Tuning a nanobody against DinB, swap by swap

The target is the damage-inducible protein DinB from Flavihumibacter: MKALLLDYASYHIWANEQFYKVLRSLEDDQLKATVSSSFSSLFATILHMWDAESIWWQRVQGKSPVQVPSKNFQDTPLKAMEALLMQGHVWKEWLNAKPEEELLASFSYTNLKGQAFENPLNHLLLHLYNHGTYHRGQLVTILHQLGHTSIPPTDFIVWSRTVRK

The starting nanobody, numbered sequentially along its chain, is: QVQLQESGGGLVQAGGSLRLSCAASGSISGIIFTGWYRQAPGKQRELVAVIMSERTYYADSVKGRFTISRDNAKNTVYLQMDSLRPEDTAVYYCNALVYRRGLKQYWGQGTQVTVSS

Co-folded model of the target and the binder:
């Protein structure tokens, strides 16, 4: 189970790195351009992805209340993507240091509305990486709306076939 | 290419302090973040701390005792290690994520830290 979660963590980092390559080639105006989507732009989508990973990170560290990193973010869109990449690496290294039995245990946290929850830690990790995959799908759609069609594949099986091996 | 050179390791008594330095040279403009890892004998390498701009992350085992910082003028990242324990004995490695012809991790050669009881 831990080995499969580490594979998913490695895939997640690699997939975000493929998007970093594309996003690095864009101007700030393109990254901020308004589109019709769940989030208003590439930048807004990236900020949401980073917020989610950072909020969960703070929860597993026992921090309450959590800080929402996008709330006062004043740097470039590319810097937000770099912060997301760093957070993903921190998550994988933390996971690698965890004993298998701790991944089966539940942890408790409070959401932003003050409601208490308890979830298995391995389900949190699955959620984290699945959430990243969901929003990378939205990044593809936004990129196409902005006329960018040269997007590297981020299929898990492509990573497994080419990068893992 | 990016080269990372660690310094500042050594022998210290428990409760003491050391400051590690990681000087970066070469094509340093592509560095996204820099971190410290450690590997004790018979154990896997583990993350200690990482820094990007003003953002820092720490392993649970060092939080409150270690401080990572950066001097941009010297292209150097520091790890200030206070309240050292025998369990902190390890080889400490500098690591950086760098964008150049793709994203790649670069590693230093490591510096030994030994904490005697």

Every structure and binding outcome here is a computer prediction, not a laboratory measurement.

Q: What does Tyr57Phe, in the binder's CDR2, do to the starting design?

A: Predicted binding is essentially unchanged, so the parent sequence stays. Phenylalanine rests against the target's Trp57, Met86, Gln87 and Val90, as tyrosine does, but lacks the hydrogen bond to Gln87. That bond appears dispensable.

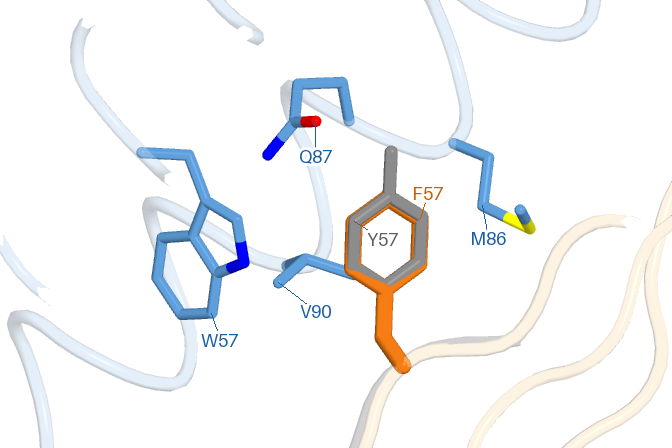
Tyr57Phe beside target Trp57, Met86, Gln87 and Val90, with the old side chain gray, the new one orange and target residues blue. Each close-up shows one of several predicted models, with close polar atoms joined by dashes; the discussion ignores those that don't recur across predictions.

Q: How does the same swap fare in CDR3, as Tyr99Phe?

A: It ranks far worse and is dropped. The ring still meets the target's Tyr20 and Arg24, and adds Lys21, so the contacts do not explain the loss. Tyrosine's hydroxyl may simply suit these polar surroundings.

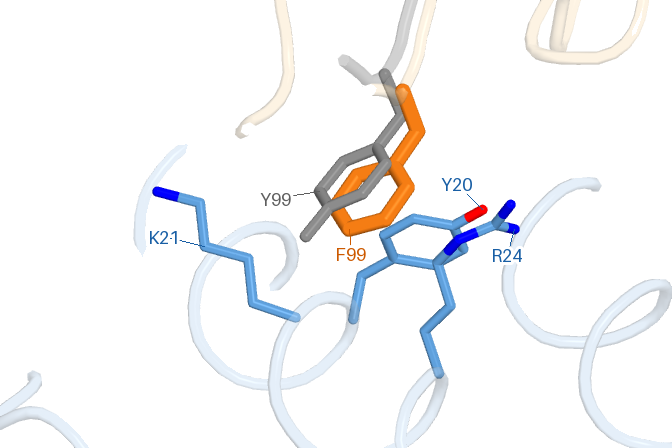
Tyr99Phe with target Tyr20, Lys21 and Arg24.

Q: What happens when CDR1 receives both Ile32Ala and Phe33Arg?

A: Predicted binding is greatly reduced, and the pair is discarded. No reliable binding arrangement emerges. In the parent sequence, Ile32 lies against the target's Tyr20 and Glu82, and Phe33 against Met86 and His89. Shrinking one hydrophobic side chain or charging the other could each be responsible.

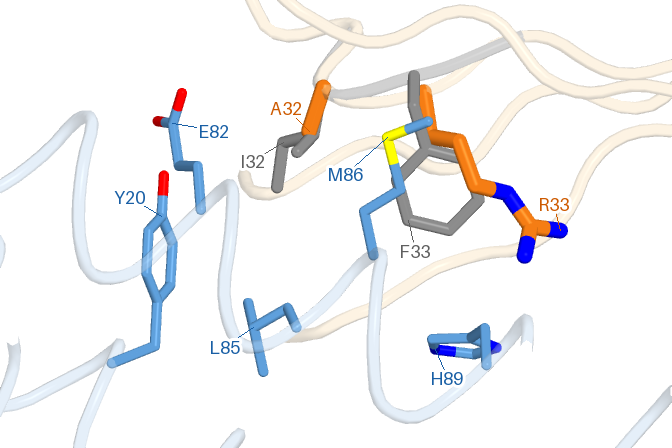
Ile32Ala and Phe33Arg overlaid on the parent's pose, near target Tyr20, Glu82, Met86 and His89.

Q: What about Phe33Leu together with Tyr57Arg?

A: This trial ranks far worse and is set aside. The binder cannot be placed with confidence. Both swaps remove an aromatic ring from the target's Met86, and arginine brings charge to a largely nonpolar patch, but their effects cannot be separated.

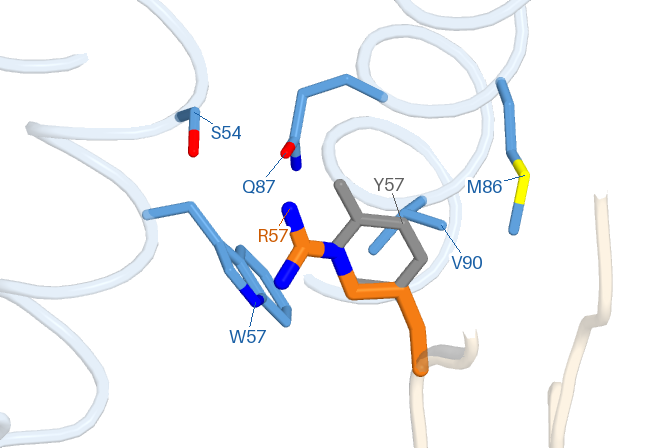
Tyr57Arg overlaid on the parent's pose, near target Trp57, Met86, Gln87 and Val90.

Q: How do Met52Asn and Arg55Gln, both in CDR2, affect the design?

A: They are predicted to boost binding, and both enter the parent sequence. Asn52 keeps methionine's contact with the target's Met86 while giving up Glu82 and Ala83. Gln55 lies against target Trp50, as arginine did. Elsewhere, binder Tyr37 gains a hydrogen bond to target Glu93, and binder Glu54 reaches Phe73, though it also nears the like-charged Asp75. Shorter, neutral side chains may let the loop settle more comfortably, but neither swap can be credited alone.

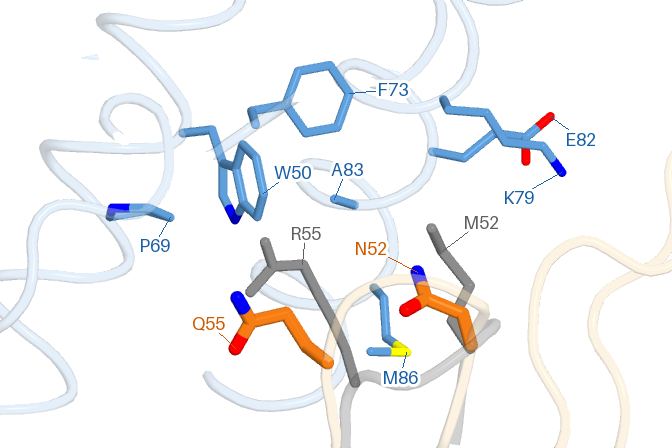
Met52Asn and Arg55Gln with target Trp50, Glu82, Ala83 and Met86.

Q: What follows from Tyr57Leu on this new parent sequence?

A: Predicted binding is improved, and Leu57 is carried forward. Leucine loses the hydrogen bond to the target's Gln87 but still covers Trp57, Met86, Gln87 and Val90. Nearby, binder Glu54 now touches target Asp75 and Ala83, and binder Gln55 hydrogen-bonds to the backbone of Ala83. A compact hydrophobic side chain plausibly fills the patch while letting the rest of CDR2 draw closer.

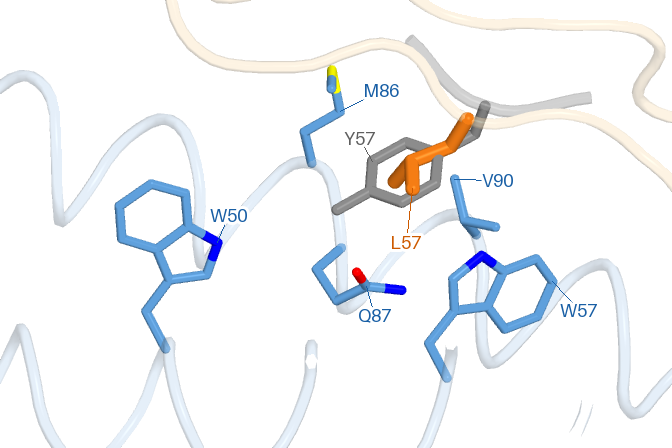
Tyr57Leu with target Trp57, Met86, Gln87 and Val90.

Q: Where do Gln55Arg and Leu57Met take the design?

A: It ranks worse, so Gln55 and Leu57 remain. Methionine touches the same target residues as leucine. Arginine keeps target Trp50 but loses Met86 and the backbone hydrogen bond to Ala83, while binder Glu54 comes away from Trp50, Asp75 and Ala83. The loop seems to loosen, and either swap could contribute.

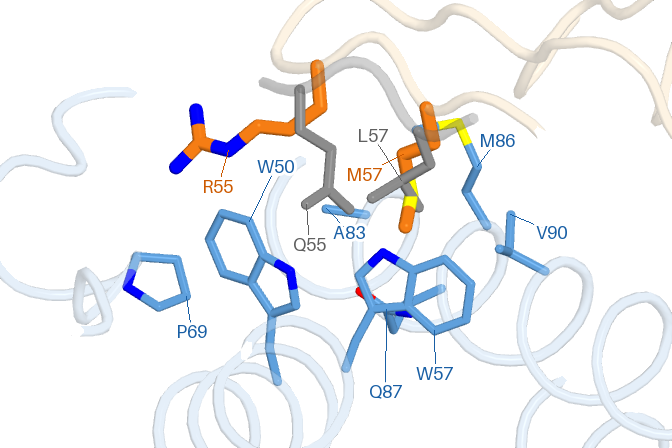
Gln55Arg and Leu57Met with target Trp50, Trp57, Ala83, Met86 and Val90.

Q: What is the effect of Leu103Met in CDR3?

A: The two designs rank about level, and leucine stays. Either side chain rests on the target's Glu17 and Tyr20, and a new contact between binder Leu97 and target His89 brings no evident benefit. This position seems to accept either mid-sized hydrophobic residue.

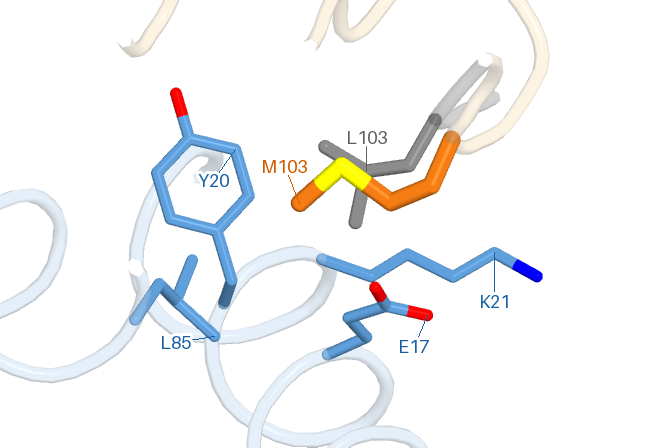
Leu103Met with target Glu17, Tyr20, Lys21 and Leu85.

Q: How does the binder respond to Ile32His with Asn52Ile?

A: The pair is predicted to diminish binding sharply and is not kept. The binder shifts on the target. His32 leaves Tyr20, touches Lys79 and Met86, and hydrogen-bonds to Glu82, while Ile52 spreads from Met86 onto Ala83, Gln87 and Val90. Meanwhile binder Phe33 loses target Met86 and His89, and binder Leu47 loses Glu93. New contacts at the swapped positions apparently cannot make up for those displaced elsewhere.

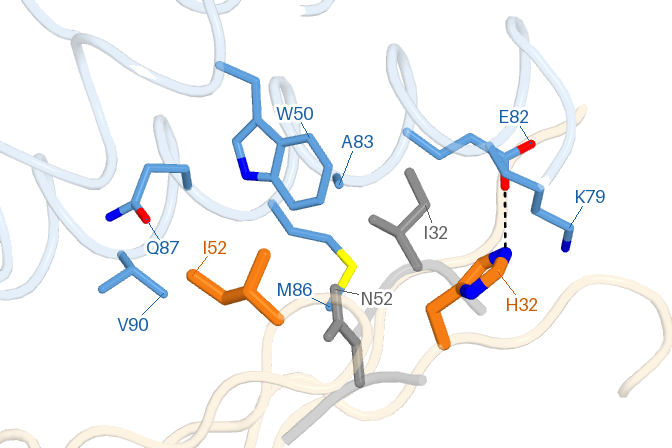
Ile32His and Asn52Ile, with the old binder overlaid on the new pose, near target Lys79, Glu82, Ala83, Met86 and Val90.

Q: What does Tyr58Phe do in CDR2?

A: Predicted binding hardly moves, and the parent sequence is retained. Both rings only graze the target's Trp57 and Gln61, so the hydroxyl probably has little to do at this interface.

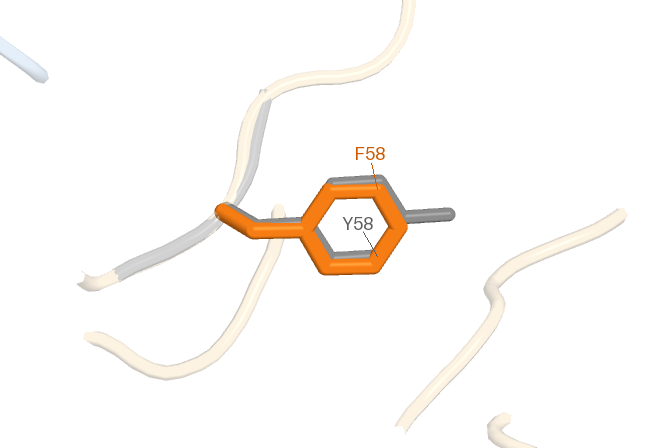
Tyr58Phe, with no target residue near enough to be drawn.

Q: And Val50Arg, in the same loop?

A: It ranks much worse and is dropped. The prediction finds no convincing way to seat the binder. Valine sits against the target's Met86, where a long, charged side chain probably lacks both room and access to water.

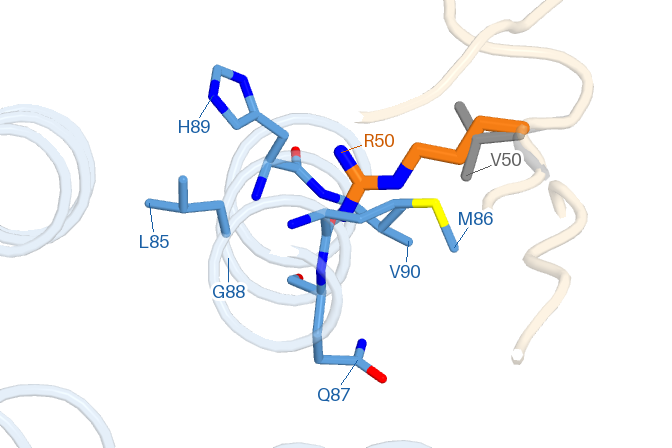
Val50Arg overlaid on the parent's pose, near target Met86, His89 and Val90.

Q: What comes of Leu57Lys?

A: Predicted binding is heavily reduced, so leucine stays. The binder's placement becomes uncertain. Lysine would put a charge against the target's Trp57, Met86 and Val90, which is likely costly. The earlier trial containing Tyr57Arg fits this reading, although a second swap accompanied it.

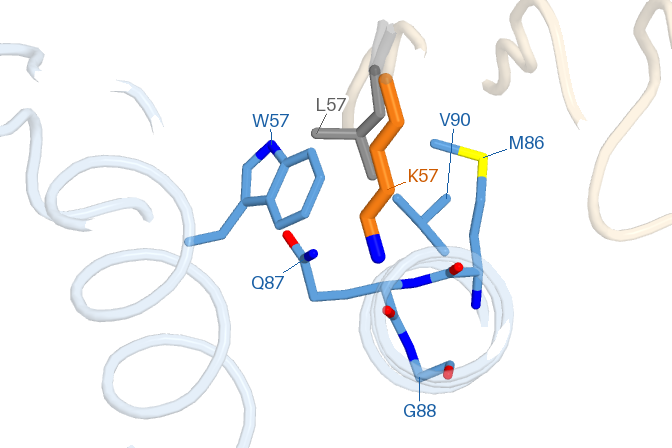
Leu57Lys overlaid on the parent's pose, near target Trp57, Met86, Gln87 and Val90.

Q: How does Ile32Lys in CDR1 fare alongside Ser53Asp in CDR2?

A: Together they rank far worse, and neither is kept. No dependable complex is predicted. Ile32 had been packed against the target's Tyr20 and Glu82, while Ser53 only skimmed Asp75 and Lys79. Charges might look complementary to Glu82 and Lys79, but lysine sacrifices a branched hydrophobic side chain and aspartate could be repelled by Asp75. Either may be at fault.

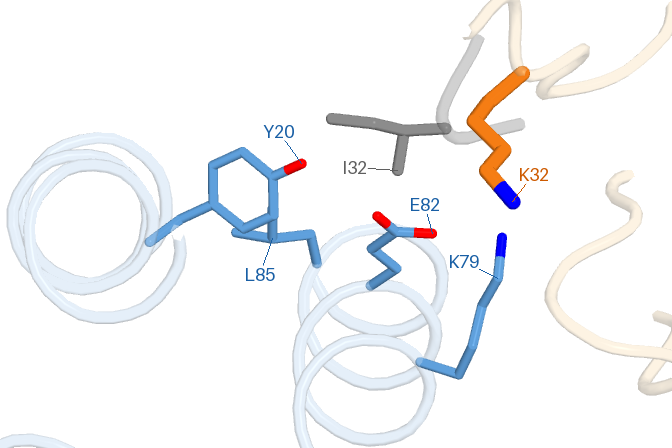
Ile32Lys overlaid on the parent's pose, near target Tyr20, Lys79, Glu82 and Leu85.

Q: What does Leu57Trp bring to the binder?

A: It is predicted to diminish binding greatly and is discarded. The new ring touches the target's own Trp57 and Val90 but misses Met86 and Gln87. Binder Glu54 loses target Asp75, and binder Asp60 loses its hydrogen bonds to Gln61 and Trp94. Tryptophan seems too bulky for a patch that accommodates tyrosine or phenylalanine and favors leucine.

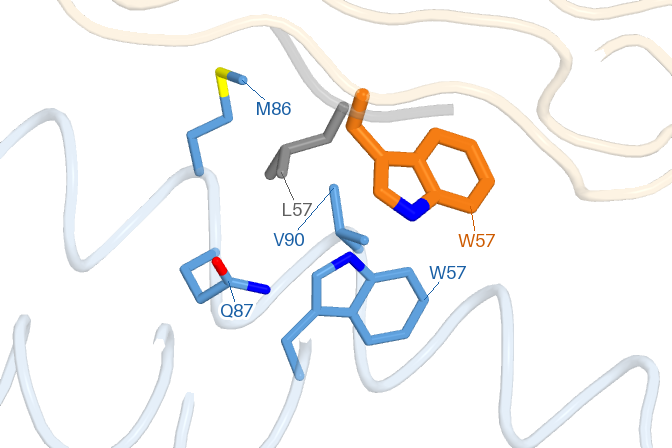
Leu57Trp with target Trp57, Met86, Gln87 and Val90.

Q: What is the result of pairing Ile32Met with Tyr99Asn?

A: Predicted binding is much reduced, and the parent sequence stands. Met32 keeps the target's Tyr20 and Glu82 and adds Leu85, while Asn99 hydrogen-bonds to Tyr20 and Arg24. However, binder Leu103 leaves target Tyr20, binder Leu57 leaves target Trp57, and binder Asp60 loses its bond to Trp94. Taken with Tyr99Phe, this suggests position 99 may need both ring and hydroxyl, though Met32 could share the blame.

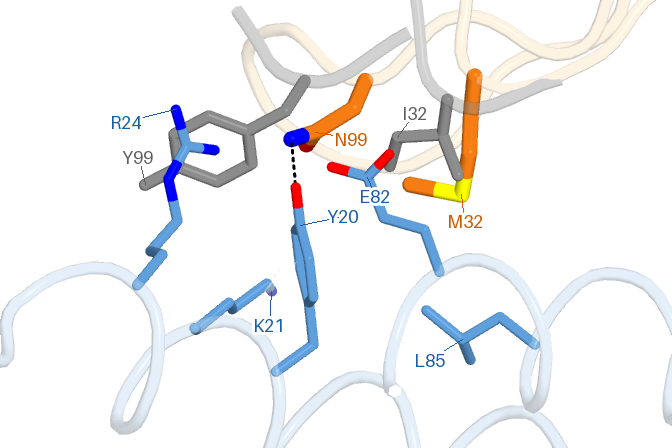
Ile32Met and Tyr99Asn with target Tyr20, Arg24, Glu82 and Leu85.

Q: How does Ile32Trp combine with Glu54Gln in CDR2?

A: The combination ranks far worse and is not adopted. Trp32 adds the target's Leu85 to Tyr20 and Glu82. Gln54 replaces the like-charge approach to target Asp75 with a hydrogen bond and touches Lys79, but gives up Trp50, Phe73 and Ala83. Binder Gln55 also loses its backbone bond to Ala83, and binder Leu47 moves from Val90 and Glu93 to target Trp57. Any relief from repulsion seems outweighed by disturbed packing, which either swap might cause.

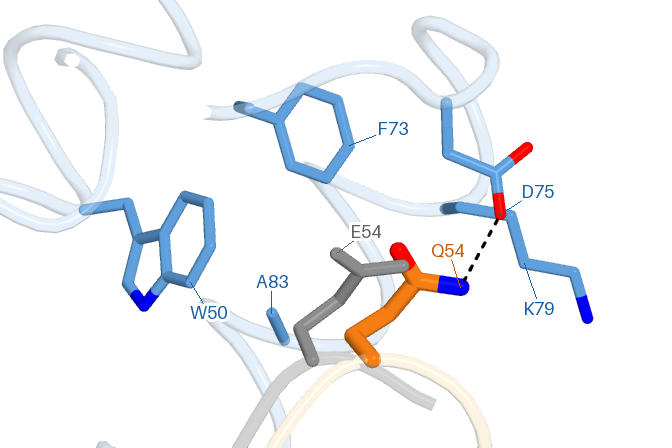
Glu54Gln with target Trp50, Phe73, Asp75, Lys79 and Ala83.

The best design carries Met52Asn, Arg55Gln and Tyr57Leu, ranks far better than the start, and has a confidently predicted interface. Its sequence is: QVQLQESGGGLVQAGGSLRLSCAASGSISGIIFTGWYRQAPGKQRELVAVINSEQTLYADSVKGRFTISRDNAKNTVYLQMDSLRPEDTAVYYCNALVYRRGLKQYWGQGTQVTVSS

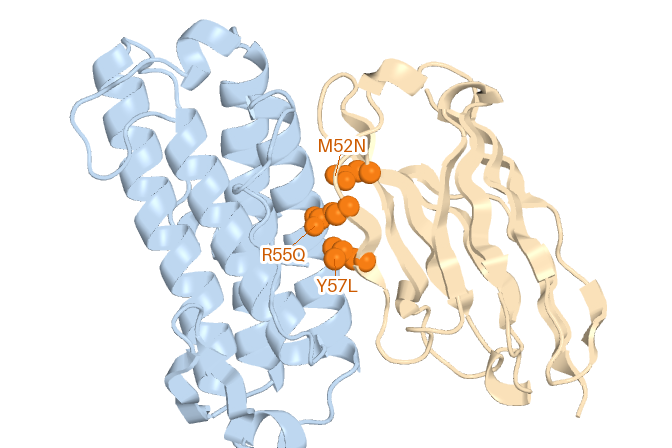
The final complex, with the target pale blue, the binder pale orange and side chains that differ from the start as orange spheres.

The predictions favor a hydrophobic core around the target's Met86, supplied by binder Phe33, Val50 and Leu57. Position 57 does best with compact leucine, which also covers target Trp57 and Val90. Beside it, neutral, polar Asn52 and Gln55 are favored as a pair, with Gln55 bonding to the target's Ala83 backbone and binder Glu54 lying against Trp50 and Phe73.

Around the target's Tyr20, the predictions favor tyrosine at binder position 99 and leucine or methionine at 103. Isoleucine is the safest choice at 32, although every replacement came with another swap. The framework contributes too, with Tyr37 and Leu47 against target Glu93, Asp60 bonding to Gln61, Trp94 and Lys98, and Lys63 to the Gln61 backbone, though none was varied.

The predictions argue against positive charge at binder positions 50 and 57, tryptophan at 57, removing the hydroxyl of Tyr99, and gaining a local hydrogen bond at the expense of the surrounding packing.